Side-chain changes in a minibinder against UPF0291 protein PEPE_0871

The target is UPF0291 protein PEPE_0871 from Lactobacillaceae.

Target sequence: MADQEMQKLIKRINELAKKAKEEGLSDLEIIERKDLRQKYLKKFRESFRSQVEMMQIFDKEGKEVTPEKVKEVQRKKGLRDD

Starting binder sequence: GIEIKEYTVKLPDKDGILIFYATVVVDYDKGIYTLKIRDEDGDVMELTVDMTDSTEEIEHKLFEALLKMPNSKHSLQMAKAAMATIMALKEQQ

Predicted structure:
Amino acid sequence: MADQEMQKLIKRINELAKKAKEEGLSDLEIIERKDLRQKYLKKFRESFRSQVEMMQIFDKEGKEVTPEKVKEVQRKKGLRDD
Amino acid sequence: GIEIKEYTVKLPDKDGILIFYATVVVDYDKGIYTLKIRDEDGDVMELTVDMTDSTEEIEHKLFEALLKMPNSKHSLQMAKAAMATIMALKEQQ
Repeated sequence: MADQEMQKLIKRINELAKKAKEEGLSDLEIIERKDLRQKYLKKFRESFRSQVEMMQIFDKEGKEVTPEKVKEVQRKKGLRDD
Repeated sequence: GIEIKEYTVKLPDKDGILIFYATVVVDYDKGIYTLKIRDEDGDVMELTVDMTDSTEEIEHKLFEALLKMPNSKHSLQMAKAAMATIMALKEQQ
């Protein structure tokens, strides 16, 4: 599943982030971090698109302020009719 | 001027609905949003984005915020909630 692959990426990114703070990174680790960042961004975009279909956002007064792009996707999938 | 906005983000997940609380400081003079996204376990994601940031620039800033949360269970979902909150903010302008 994409979530499992994302979790693996996040784990490695976090390991490198911790090492960068504590020890610094080797040249190879800098290259790896850049590659992992690009993989993360690609999968984040893909994952965001698939999950946004079910997301709702409400303001302090309880009024729905879900982005219109999200509502349009939800309408096309029959998840809302307004 | 400075405005403070609060949002609740509901994100369905396989085991139920995840709920995130977003507090946003909107600084119209500097042209920035400062976001704090909190999950129900008390983990907080913080980031600052420019009102003019592209989607790609926001994604990079979310990546950097994610790196600051190495032990958070829901950091990816919090990043998604932050992105959705920013999209909602931009639509209200």

All structures and outcomes described here are model predictions, and none is an experimental measurement.

The first design makes the change A84L in the binder's second helix, where alanine touches only target Met55. The predicted effect on binding is favorable, and this design becomes the reference, the best so far, on which further changes are made. Leucine keeps that contact and reaches target Ile57 and Pro67, probably filling hydrophobic space that a methyl group leaves empty.

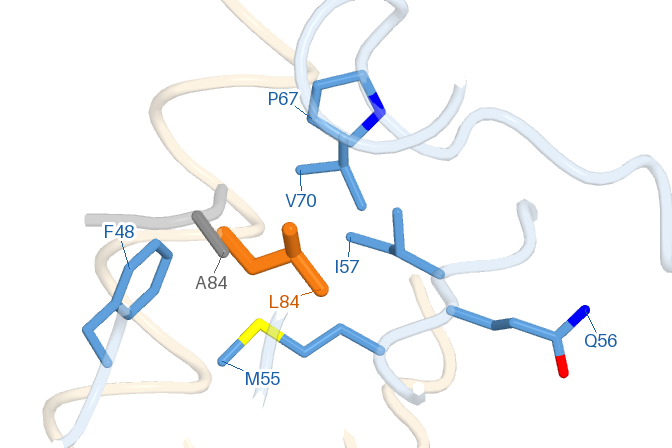
A84L near target Met55, Ile57 and Pro67, with the old side chain gray, the new one orange and target residues blue. Here and below, any dashes link polar atoms that lie close in one sampled model; the text goes by what most predictions agree on, which may be fewer bonds.

The second design combines E56F, in the first helix, with L76I, in the second. Binder Glu56 grazes target Arg45, while Leu76 rests against target Met6 and Phe44. The pair is predicted to weaken binding and is dropped. Phe56 lies against target Arg45, but Ile76 gives up both of leucine's contacts and only brushes target Tyr40. Lost hydrophobic packing may be responsible, although neither change is tested alone.

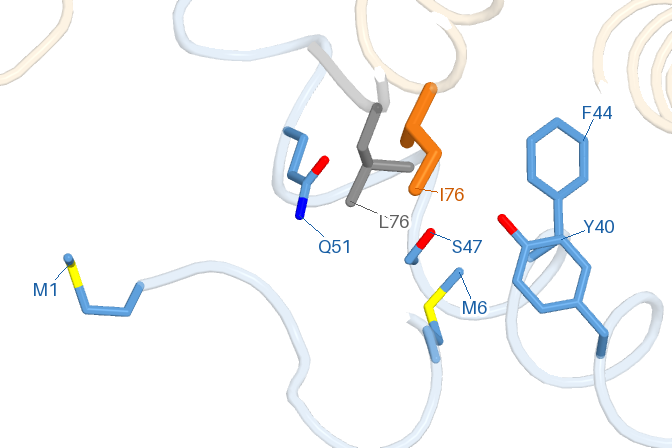
L76I near target Met6, Tyr40 and Phe44.

F63L replaces a first-helix ring that meets target Ile13, Arg37 and Tyr40. Predicted binding improves, and the change joins the reference. Leucine touches the same three residues, and binder Leu67 gains target Asn14. The smaller side chain may let the helix settle more comfortably.

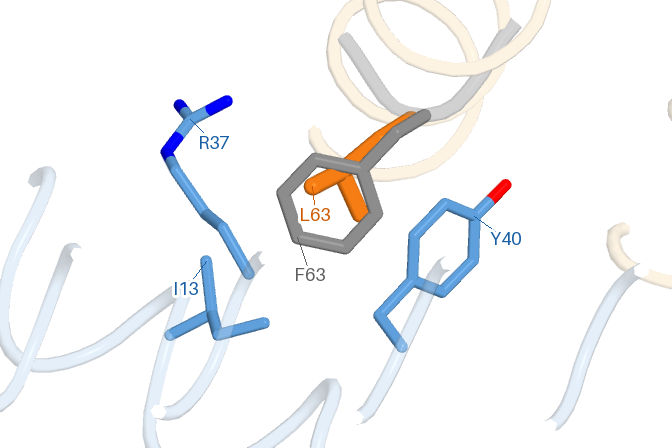
F63L among target Ile13, Arg37 and Tyr40.

Y7F alters the binder's first strand, where tyrosine contacts target Ile57, Asp59 and Val65. Against the reference, modelled binding is equivalent, so Tyr7 stays. Phenylalanine keeps all three partners, suggesting that the hydroxyl adds little.

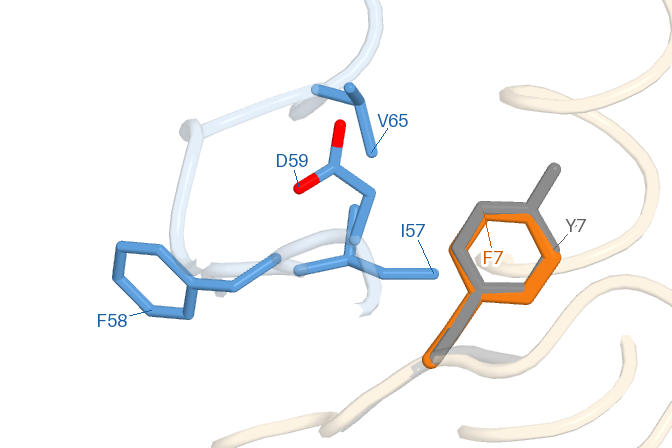
Y7F beside target Ile57, Asp59 and Val65.

Q77K and Q92L come together in the second helix, where Gln77 hydrogen-bonds to target Gln51 and Gln92 skims target Val65. The design is expected to equal the reference in binding and is not kept. Lys77 trades the hydrogen bond for a salt bridge to target Asp3, perhaps an even exchange, while Leu92 remains peripheral.

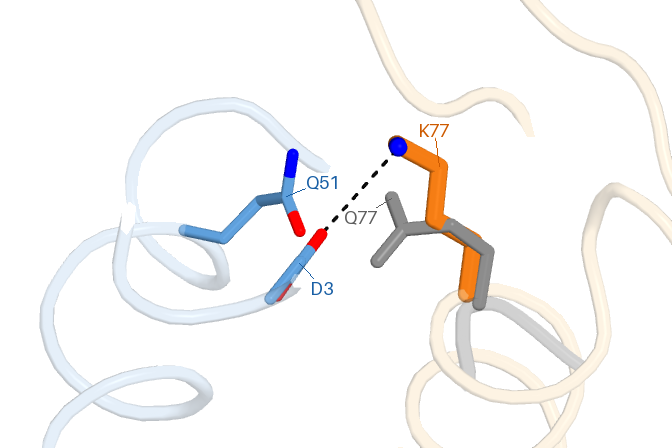
Q77K with target Asp3 and Gln51.

H60E changes a first-helix histidine that leans on target Leu41. The computed effect on binding is neutral, and His60 remains. Glutamate preserves the contact and adds a salt bridge to target Arg37. Ion pairs near solvent often gain little once the cost of shedding water is paid, which may apply here.

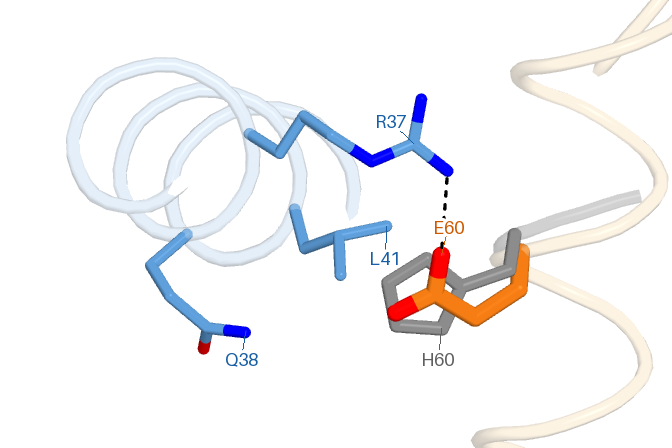
H60E near target Arg37 and Leu41.

L67G removes a first-helix side chain that touches target Ile13 and Asn14. The prediction is a draw for binding, and leucine is retained. Glycine makes only glancing contact with target Ile10 and Asn14, and binder Glu64 loses its salt bridge to target Arg37. The contacts do not explain why these losses are tolerated.

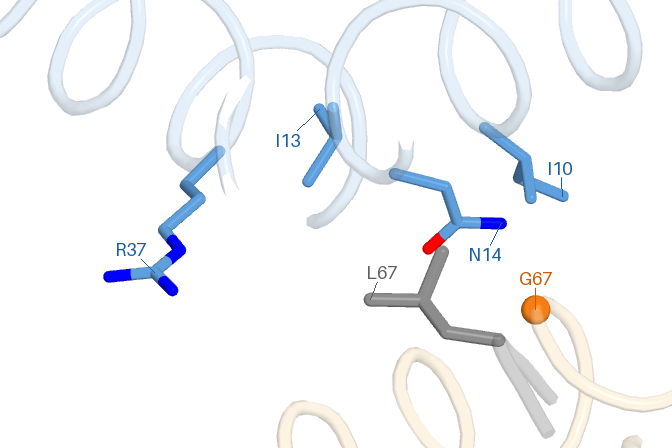
L67G facing target Ile10, Ile13 and Asn14.

K80D reverses the charge of a second-helix lysine that lies along target Phe44, Ser47, Phe48 and Gln51, hydrogen-bonding to the serine and glutamine. Predicted binding is essentially unaffected, and the reference stands. Aspartate touches target Phe48 and Met55 without either hydrogen bond. A new salt bridge between binder Glu56 and target Arg45 may compensate.

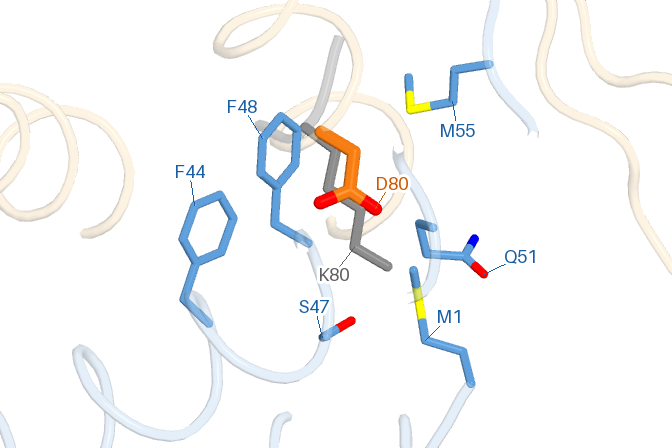
K80D near target Phe44, Ser47, Phe48, Gln51 and Met55.

P12L replaces a first-strand proline that sits against target Gln51 and Met54. Compared with the reference, modelled binding is far weaker, and the change is discarded. Leu12 forms backbone hydrogen bonds with target Glu53 and Met54 and contacts Met54 and Gln56. Elsewhere, binder Tyr7, Gln77 and Ala79 lose their links to target Asp59, Gln51 and Phe44, respectively. Accommodating the larger side chain may shift the binder at the expense of the wider interface.

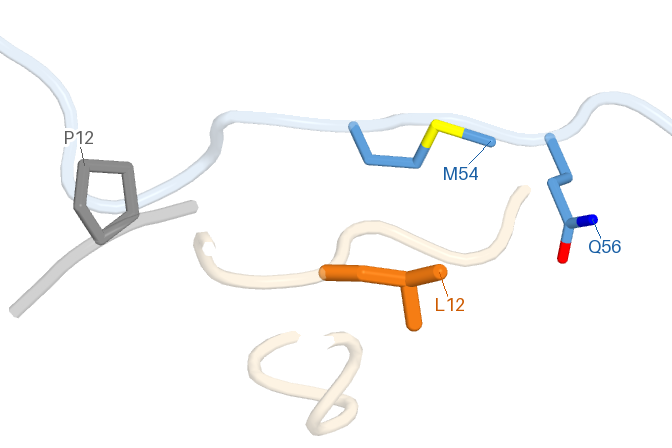
P12L beside target Met54 and Gln56, with the old binder superimposed on the new pose.

Y7L returns to the strand tyrosine that meets target Ile57, Asp59 and Val65. This design is expected to bind about as well as the reference and is set aside. Leucine keeps the first two partners but misses Val65, so an aromatic ring appears dispensable here.

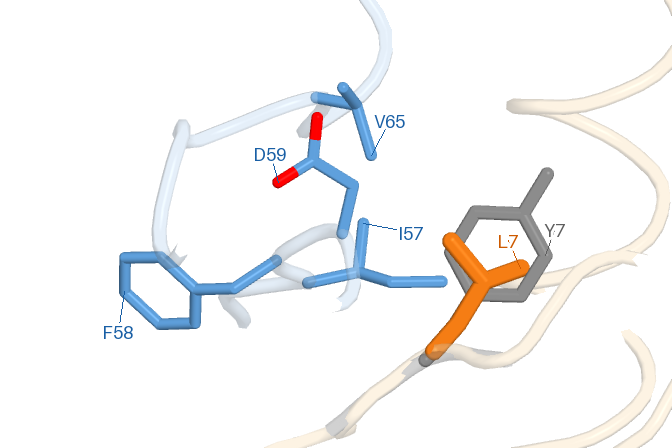
Y7L near target Ile57, Asp59 and Val65.

K10L alters a strand residue that pairs with the backbone of target Gln56 and rests on target Phe58. The predicted effect on binding is neutral, and Lys10 stays. Both interactions survive, presumably because the hydrogen bond needs only the main chain and leucine can stand in for lysine's hydrocarbon stem.

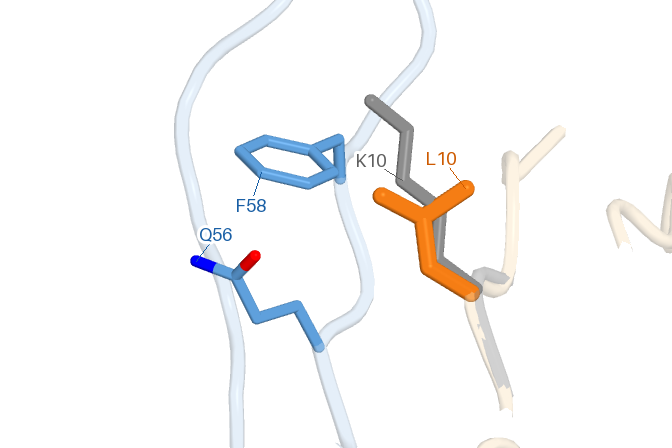
K10L with target Gln56 and Phe58.

K80N shortens the binder lysine that spans target Phe44 and Phe48 and hydrogen-bonds to Ser47 and Gln51. It counts as a tie in predicted binding and is not adopted. Asparagine keeps both hydrogen bonds and the Phe48 contact. Together with the aspartate result, this suggests that neither length nor positive charge is essential.

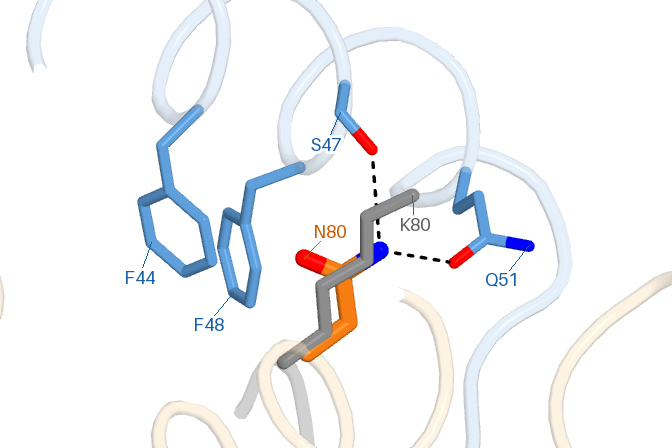
K80N near target Ser47, Phe48 and Gln51.

The next design pairs P12G with L66H. Binder Pro12 contacts target Gln51 and Met54, while Leu66, in the first helix, scarcely reaches target Ile10 and Tyr40. Predicted binding improves, and both changes enter the reference. The Gly12 backbone hydrogen-bonds to target Gln51 and to the Met54 backbone. His66 fits against target Ile10 and Tyr40 and hydrogen-bonds to the tyrosine. Glycine offers the amide hydrogen that proline lacks without leucine's bulk, and histidine combines packing with a polar bond, so either or both could account for the gain.

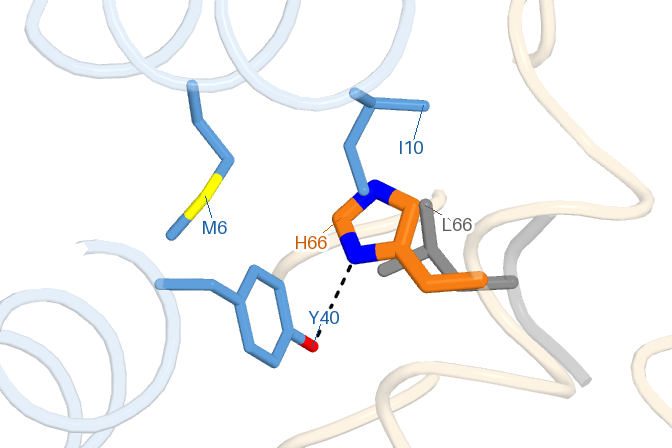
L66H among target Met6, Ile10 and Tyr40.

L76N and K80I are made together in the second helix. In the current reference, Leu76 only grazes target Asp3, Met6, Phe44 and Ser47, while Lys80 contacts target Phe44, Ser47, Phe48 and Met55 and hydrogen-bonds to Ser47 and Gln51. Modelled binding is equivalent to the reference, and neither change is kept. Asn76 meets target Met6, and Ile80 covers target Phe44, Ser47 and Phe48. The hydrogen bonds from binder positions 12, 77 and 80 disappear, so nonpolar contact may offset their loss.

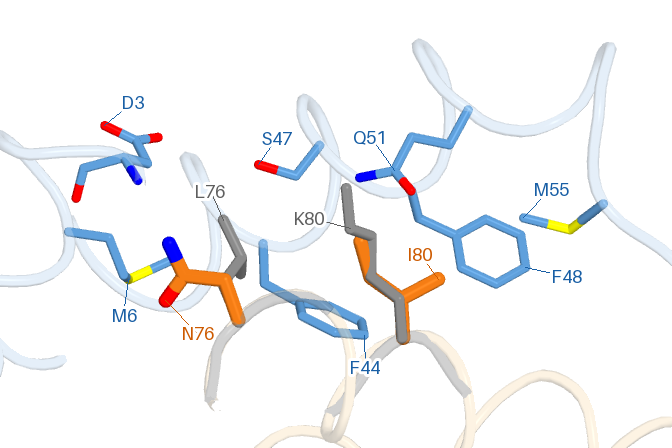
L76N and K80I near target Met6, Phe44, Ser47 and Phe48.

L62Y and L84F enlarge one leucine in each binder helix. Leu62 touches target Phe44, and Leu84 touches target Met55, Ile57 and Pro67. The design is expected to match the reference in binding, so both leucines remain. Tyr62 keeps its partner, while Phe84 adds target Phe48, Gln56, Thr66 and Val70. Leucine may already fill this site adequately, or the two changes may cancel.

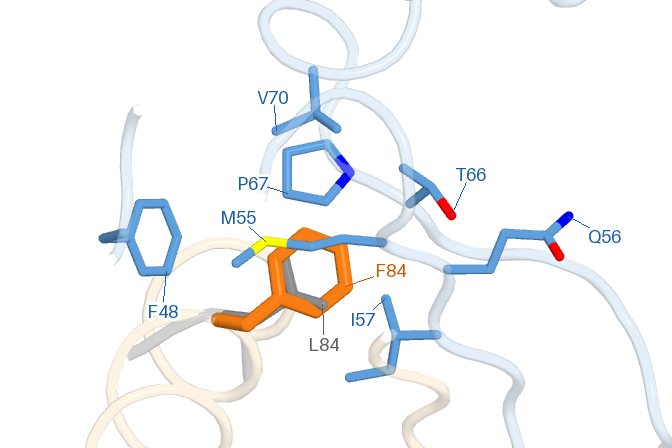
L84F among target Phe48, Met55, Ile57, Pro67 and Val70.

E6Q removes the charge from a strand residue whose backbone pairs with target Lys60. The computed effect on binding is neutral, and Glu6 stays. Glutamine makes the same main-chain hydrogen bond, which probably matters more here than charge.

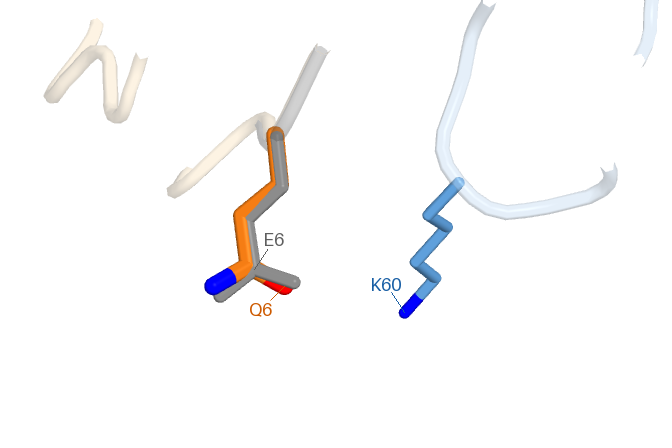
E6Q beside target Lys60.

H66Y replaces the binder histidine that contacts target Ile10 and hydrogen-bonds to Tyr40. The prediction is a loss for binding, and His66 is retained. Tyrosine lies against target Met6 and Ile10 but no longer engages Tyr40. The longer ring probably cannot place its polar group where histidine does.

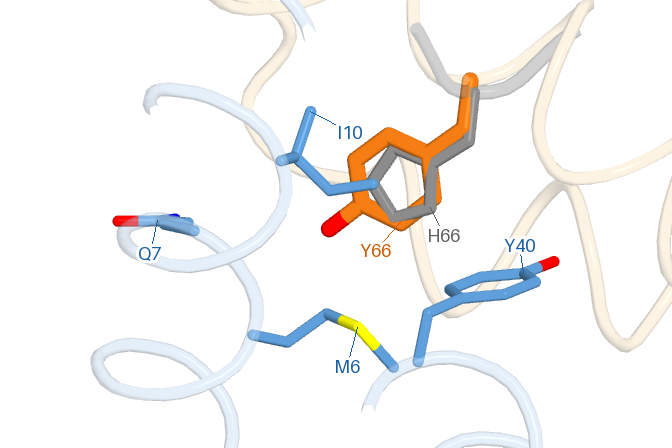
H66Y near target Met6, Ile10 and Tyr40.

The best design overall carries P12G, F63L, L66H and A84L. It is predicted to bind far better than the starting design, and its interface is modelled with confidence.

Final binder sequence: GIEIKEYTVKLGDKDGILIFYATVVVDYDKGIYTLKIRDEDGDVMELTVDMTDSTEEIEHKLLEAHLKMPNSKHSLQMAKAAMLTIMALKEQQ

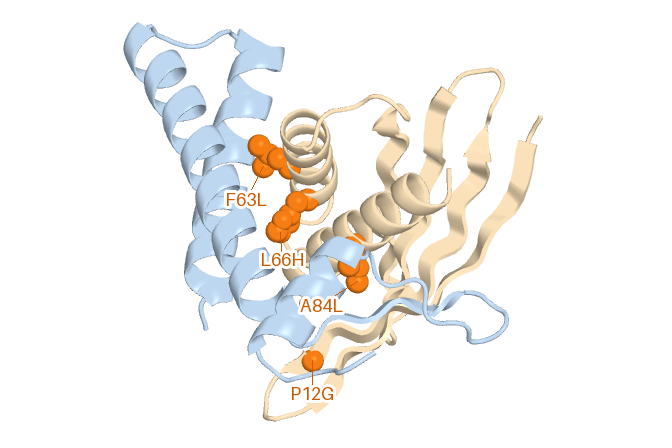
The final complex, with the target pale blue, the binder pale orange and the side chains that differ from the start as orange spheres.

The predictions favor a binder that pairs a strand with the target's own and covers the neighboring hydrophobic surface with two helices. Binder positions 6, 8, 10 and 12 supply backbone hydrogen bonds to target Lys60, Phe58, Gln56 and Met54. The side chains tried at 6, 7 and 10 are interchangeable with the originals, whereas position 12 accommodates glycine or proline and fares much worse with leucine.

In the binder's helices, the predictions favor a hydrophobic residue larger than alanine at 84, against target Met55, Ile57 and Pro67, and leucine over phenylalanine at 63, beside target Arg37 and Tyr40. At 66 they favor histidine, which can hydrogen-bond to target Tyr40, over tyrosine. Binder Met83 and Met87 cover target Phe48, and binder Glu59 pairs with target Arg45, although none of these is varied. The changes to avoid are P12L, H66Y and the combination of E56F with L76I, while the designs with new salt bridges from positions 60 and 77 bring no predicted gain.